A minibinder for a P27 family phage terminase small subunit

A greasy patch with charged edges poses two chemical problems at once: a binder has to cover the nonpolar side chains closely, and it has to do so without stranding the charges around them. This is the situation on the P27 family phage terminase small subunit from an unclassified Pseudarthrobacter, where the site is mostly helical.

The target sequence, possibly one domain of the protein, is: MTKVRAPSGLNARGKAFWALITEGFELDSAELEVLKEACRTLDEIDALKAAADEHGPMVKGSTGQLVVNPALLEVRQARAAFERMVKALALPSEDDEHQTAAERSISEDASKAAQARWGKRASGG

The starting binder, 63 residues long, is: SRSRARRRRAREFLLRIFANPELFEALIEIFGSPEAIIKQFFPGVDEEEVKELIEIAREYLSQ

Predicted complex (target, then binder):
Amino acid sequence: MTKVRAPSGLNARGKAFWALITEGFELDSAELEVLKEACRTLDEIDALKAAADEHGPMVKGSTGQLVVNPALLEVRQARAAFERMVKALALPSEDDEHQTAAERSISEDASKAAQARWGKRASGG
Amino acid sequence: SRSRARRRRAREFLLRIFANPELFEALIEIFGSPEAIIKQFFPGVDEEEVKELIEIAREYLSQ
């Protein structure tokens, strides 16, 4: 029975997402690495938003001209990356029409085990 | 039976998100709505159940 440790260097938002996912799902090593990157991306989004809020939507370029704050562009890209990472996590699904019968049967067994463990704390058990 | 257990898990997951305003705001900004968040993590929950779960969570948080 191995507890899943949060990676070092996460801020509050990354830690909260780590806890949400690891308490709700059982992840293998590869999925945990994807989750780690997703959590770090949430913290990066926070830092980029803070920079954008501090300086506003327009900032001075190298010649003094007003340009769009680059942090706003990075936030959009980081959000898209986070969404892709969350989609790449192999979270349980009961209705995948593309699986073989054997793969579907294995997936259902894993889903049942995860569901039994997943709700334990929320039910007060 | 199985649908009911899945709905309970989705409700509990949603409540954990709502109880954490920092996380709630971040996920909303990325996925667009609480409905989108639920569908990302629980694709088997139909549209009617998603709306019902969201209303329950909103009422819980407004107390």

All structures and binding outcomes here are predictions, not measurements.

At the start, the binder's Phe13, Ile17, Leu23 and Phe41 cover a patch that includes the target's Phe17, Leu20, Ile21 and Phe25. Binder Leu27, Ile30 and Phe31 meet target Phe82, while binder Arg16 and Glu29 form salt bridges with target Glu23 and Lys49. Each design mutates the baseline, the best binder so far, and is compared with it.

The first design changes asparagine 20 to tryptophan, in the loop after helix 1, and scores below the baseline. The asparagine only grazes target Ala16, and with tryptophan there is no reliable binding pose. A large ring may be hard to accommodate in this turn, though the contacts cannot establish that.

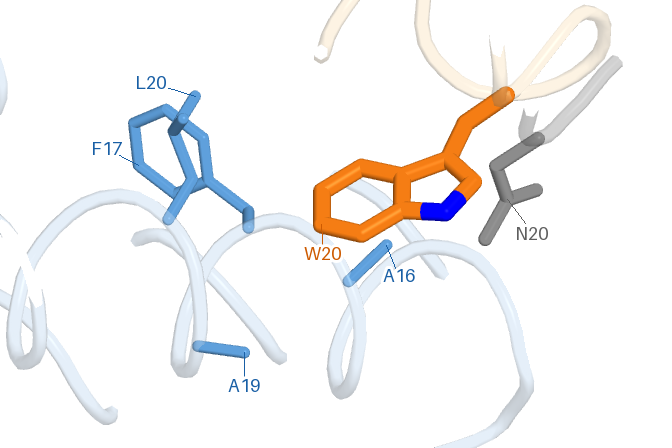
Asparagine 20 to tryptophan, superposed near target Ala16, Phe17 and Leu20, with the old side chain gray, the new one orange and target residues blue. The close-ups each come from a single predicted structure, whose polar contacts are dashed; the description keeps to bonds found in a majority of the models.

Alanine 10 to arginine in helix 1, with leucine 23 to isoleucine and leucine 27 to methionine in helix 2, leaves predicted affinity about the same. Position 10 makes no lasting target contact either way. As the pose shifts, Ile23 keeps target Ala16 and Phe17 but loses Leu20, while Met27 keeps target Phe82 and adds Leu42. These conservative swaps seem to trade one nonpolar contact for another, and the baseline stays.

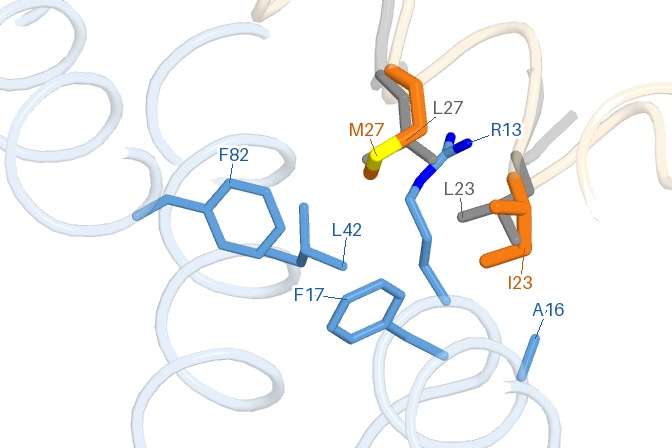
Leucine 23 to isoleucine and leucine 27 to methionine, superposed beside target Ala16, Phe17, Leu42 and Phe82.

With glutamate 12 to tryptophan, in helix 1, the design scores level with the baseline. The glutamate has no steady partner, whereas the tryptophan lies against target Leu20, Glu23 and Gly24 in a shifted pose. Extra contact at this edge evidently need not bring a gain.

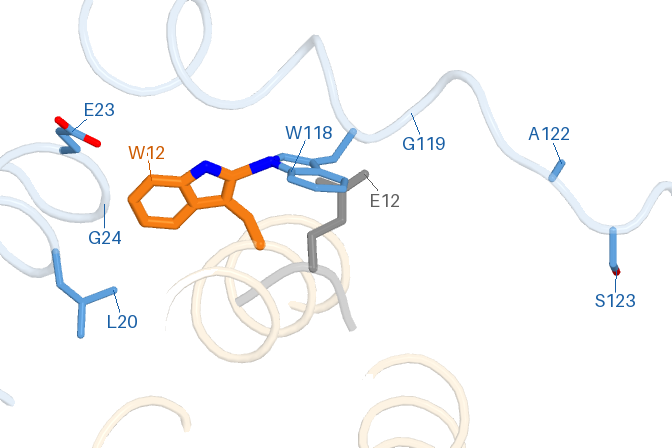
Glutamate 12 to tryptophan near target Leu20, Glu23 and Gly24.

Changing glutamate 12 to arginine also makes little difference to predicted affinity. The arginine finds no steady partner either, and the binder moves so that its Gln40 leaves target Val86. Position 12 appears indifferent to charge, and the glutamate remains.

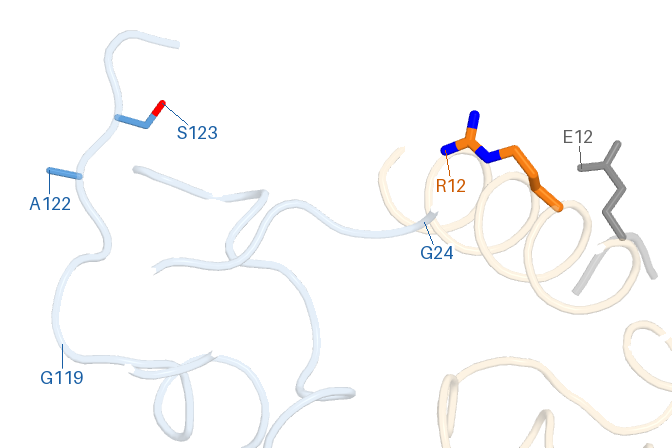
Glutamate 12 to arginine near target Gly24, Ala122 and Ser123.

Next come arginine 16 to phenylalanine in helix 1 and glutamate 29 to lysine in helix 2, and the design scores far below the baseline. No dependable pose emerges. The mutations remove the side chains that pair with target Glu23 and Lys49, and the new lysine would bring a positive charge toward Lys49. Repulsion is plausible, but this design cannot separate the two changes.

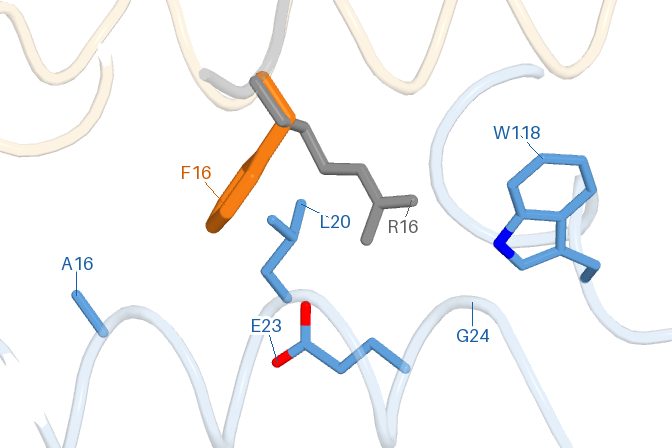
Arginine 16 to phenylalanine, superposed near target Ala16, Leu20 and Glu23.

Combining glutamate 12 to arginine with two helix 2 mutations, alanine 26 to arginine and glutamate 29 to aspartate, leaves the score essentially unchanged. Arg12 again has no stable contact. Where Ala26 touches only target Arg13, Arg26 also reaches Leu42, Ile45 and Lys49 and forms a salt bridge with Asp46, but it sits close to the like charges of Arg13 and Lys49. In the shifted pose, Asp29 gives up target Lys49 for a salt bridge and a backbone hydrogen bond with Arg79. The gains and costs may cancel, and nothing is carried forward.

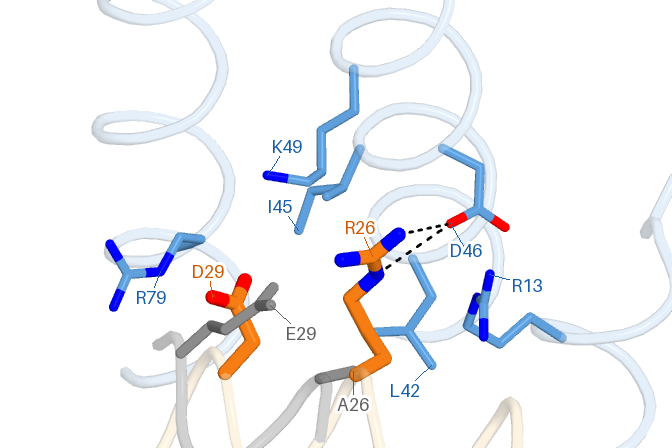
Alanine 26 to arginine and glutamate 29 to aspartate among target Arg13, Asp46, Lys49 and Arg79.

Predicted affinity is much lower for leucine 23 to threonine, alanine 26 to serine and glutamate 29 to arginine, all in helix 2. The binder has no trustworthy placement. Threonine would offer less nonpolar surface to target Ala16, Phe17 and Leu20, serine adds a hydroxyl beside Arg13, and arginine reverses the charge facing Lys49. Both designs with a basic residue at 29 fare badly, which suggests, without isolating it, that the acid matters.

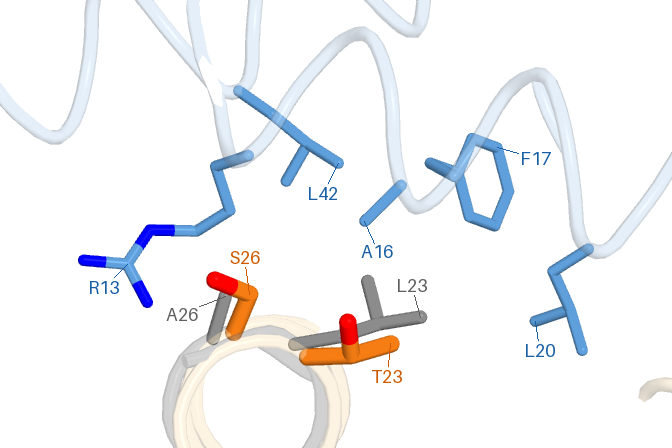
Leucine 23 to threonine and alanine 26 to serine, superposed near target Arg13, Phe17 and Leu20.

On its own, phenylalanine 41 to glycine in helix 3 scores below the baseline. The ring rests on target Phe17, Ile21 and Val86, and without it the complex has no well-defined pose. Glycine probably leaves a hole in the nonpolar interface, and it may also loosen the helix.

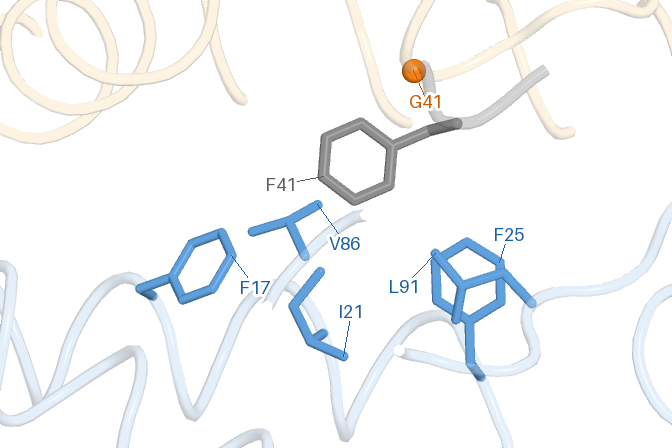
Phenylalanine 41 to glycine, superposed against target Phe17, Ile21 and Val86.

Isoleucine 30 to valine, in helix 2, raises predicted affinity and becomes the baseline. Although one carbon smaller, valine keeps the contacts with target Arg79 and Phe82 and adds Glu83. The binder resettles: its Arg9 gains a hydrogen bond to the backbone of target Gly24, and its Arg16 loses the salt bridge with Glu23. The smaller side chain may let helix 2 sit more comfortably against the target.

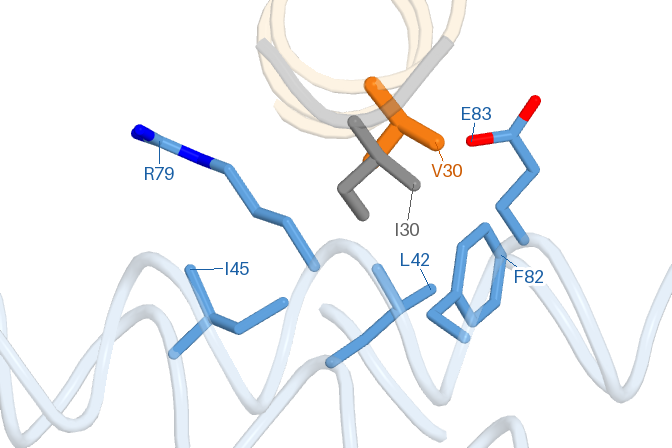
Isoleucine 30 to valine beside target Arg79, Phe82 and Glu83.

Leucine 23 to aspartate in helix 2, paired with phenylalanine 41 to methionine in helix 3, scores far below this baseline. No credible pose is found. Aspartate would put a charge against the nonpolar surface around target Phe17. Methionine replaces a flat ring, now touching target Phe17, Ile21, Phe25, Val86 and Leu91, with a flexible chain. Either could account for the loss.

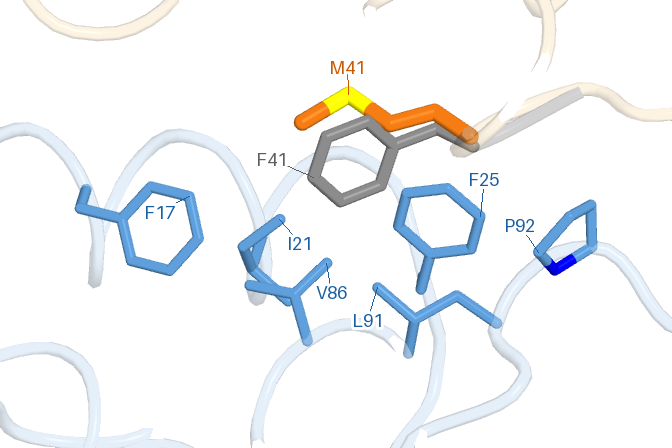
Phenylalanine 41 to methionine, superposed among target Phe17, Ile21, Phe25, Val86 and Leu91.

The next design carries arginine 16 to phenylalanine, alanine 26 to glutamate and lysine 51 to glutamate, and it scores above the baseline. Arg16 touches target Leu20 and Glu23, with a hydrogen bond to the latter's backbone, whereas Phe16 lies across Ala16, Ala19 and Leu20. Glu26 leaves alanine's contact with target Arg13 to rest on Ile45 and form salt bridges with Lys49 and Arg79. Position 51, in helix 4, stays out of steady contact. The shift costs binder Phe13 its contact with Ile21, Leu23 its contact with Leu20, and Glu29 its bridge to Lys49.

A ring on nonpolar surface and an acid between two bases both make chemical sense, though neither can take sole credit. All three mutations are kept. Since Phe16 is acceptable here, suspicion for its earlier poor result falls more on the accompanying Lys29.

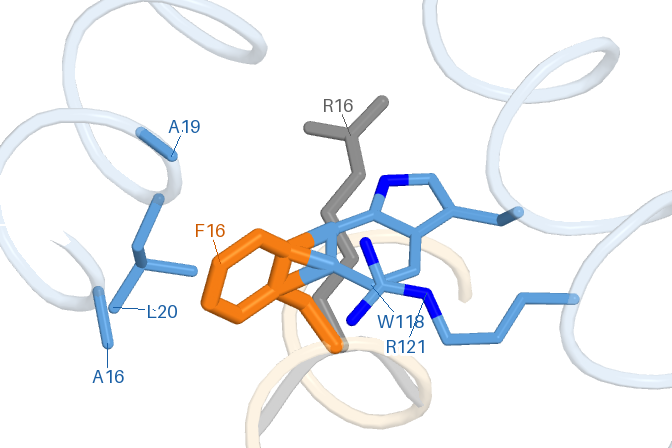
Arginine 16 to phenylalanine, superposed over target Ala16, Ala19 and Leu20.

Arginine 9 to alanine and phenylalanine 16 to leucine in helix 1, together with valine 30 to tryptophan in helix 2, lower predicted affinity sharply. The pose becomes uncertain. Arg9 has no steady contact in this baseline, and leucine would cover less of target Ala16, Ala19 and Leu20. Crowding by tryptophan against target Arg79, Phe82 and Glu83 is a reasonable suspect, given that valine outperforms even isoleucine there.

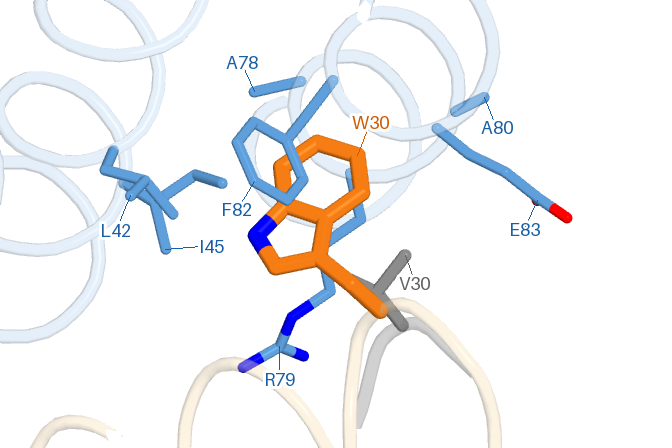
Valine 30 to tryptophan, superposed near target Arg79, Phe82 and Glu83.

Another design changes leucine 23 to phenylalanine, glutamate 26 to aspartate and phenylalanine 31 to tyrosine, all along helix 2, and scores well below the baseline. It gives no convincing complex. Phenylalanine may be too bulky where leucine meets target Arg13, Ala16 and Phe17. The shorter acid may not span Lys49 and Arg79, and tyrosine adds a hydroxyl to a ring that lies on Glu83 and Val86. Their separate effects are unknown.

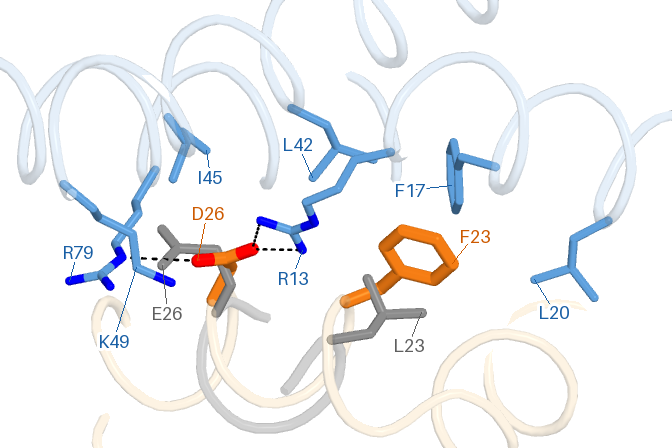
Leucine 23 to phenylalanine and glutamate 26 to aspartate near target Arg13, Phe17, Lys49 and Arg79.

With arginine 2 to proline and isoleucine 17 to leucine, both in helix 1, predicted affinity is higher, and the pair joins the baseline. The pose shifts, yet position 2 still has no steady target contact and position 17 still touches target Leu20, so the contacts do not explain the gain. Proline is often comfortable at the start of a helix, and leucine favors helices more than isoleucine does, so the benefit might lie within the binder.

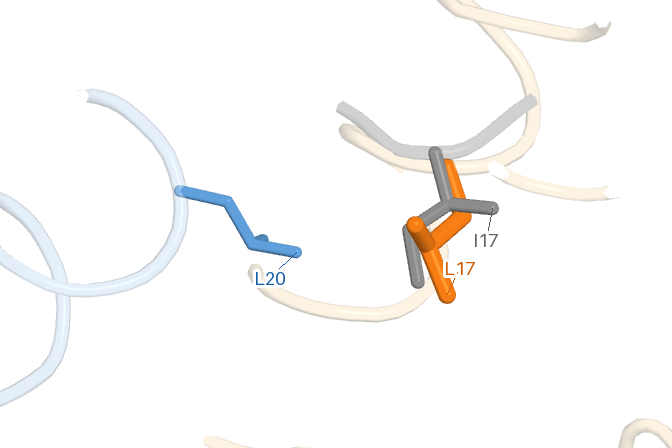
Isoleucine 17 to leucine beside target Leu20.

Phenylalanine 16 to tyrosine, leucine 17 to phenylalanine and asparagine 20 to threonine, at the end of helix 1 and in the following loop, score far below the baseline. Tyr16 keeps target Ala19 and Leu20 but loses Ala16, and binder Phe17 loses its hold on Leu20. Thr20, like asparagine, just brushes Ala16. Binder Glu22 and Leu23 stop packing against target Arg13, although Glu22 gains a backbone hydrogen bond to it. The larger side chains may be pushing the binder out of a snug fit.

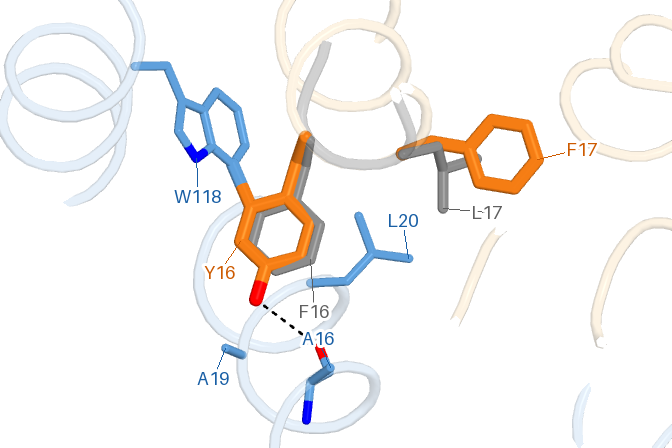
Phenylalanine 16 to tyrosine and leucine 17 to phenylalanine, superposed near target Ala16, Ala19 and Leu20.

For leucine 23 to tryptophan, valine 30 to arginine and phenylalanine 31 to leucine, all in helix 2, predicted affinity is far lower. No pose can be assigned with confidence. Tryptophan could crowd target Arg13, Ala16 and Phe17, arginine would bring bulk and a like charge beside Arg79, and leucine would offer less surface to Glu83 and Val86. Any of these could contribute.

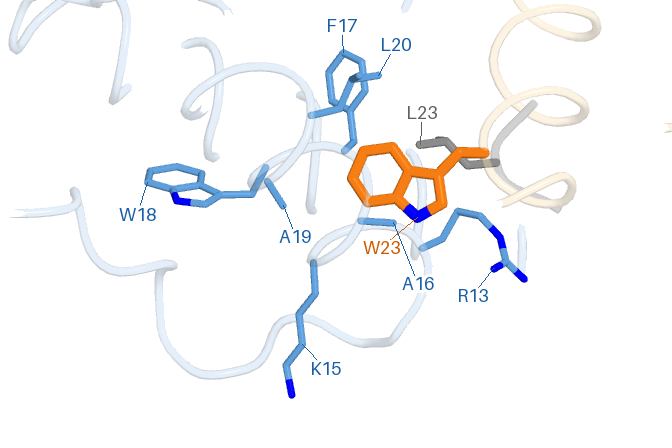
Leucine 23 to tryptophan, superposed near target Arg13, Ala16 and Phe17.

The best design therefore carries Pro2, Phe16, Leu17, Glu26, Val30 and Glu51. It scores far above the starting binder, and its interface is predicted with confidence.

Its sequence is: SPSRARRRRAREFLLFLFANPELFEELIEVFGSPEAIIKQFFPGVDEEEVEELIEIAREYLSQ

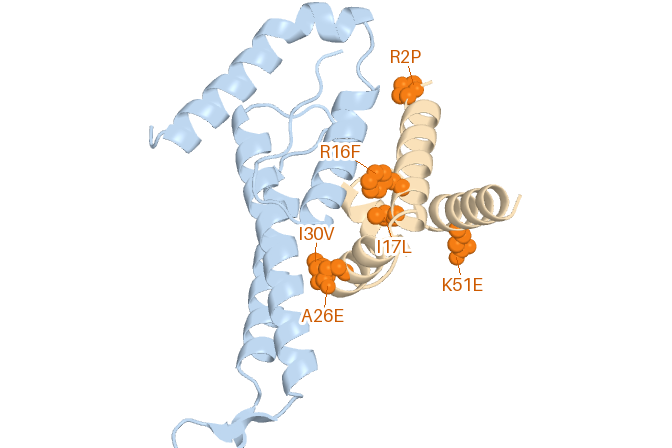
The final complex, with the target pale blue, the binder pale orange and side chains that differ from the start as orange spheres.

The predictions favor a closely fitted nonpolar core. Binder Phe41 spans target Phe17, Ile21, Phe25, Val86 and Leu91, and removing its ring alone lowers predicted affinity. Binder Phe13, Phe16 and Leu17 surround target Leu20, while Leu27 and Phe31 cover Phe82 and Val86, respectively. Position 23 appears to need a medium aliphatic side chain, leucine or isoleucine, and position 30 does best with the small valine.

At the rim, the predictions favor acids facing the target's bases: binder Glu22 with Arg13, Glu26 with Lys49 and Arg79, and Glu29 with Arg79. Position 12 tolerates very different side chains without benefit. They disfavor tryptophan at 20 and, on the weaker evidence of combined mutations, positive charge at 29, polar or aromatic residues at 23, and bulky side chains at 30.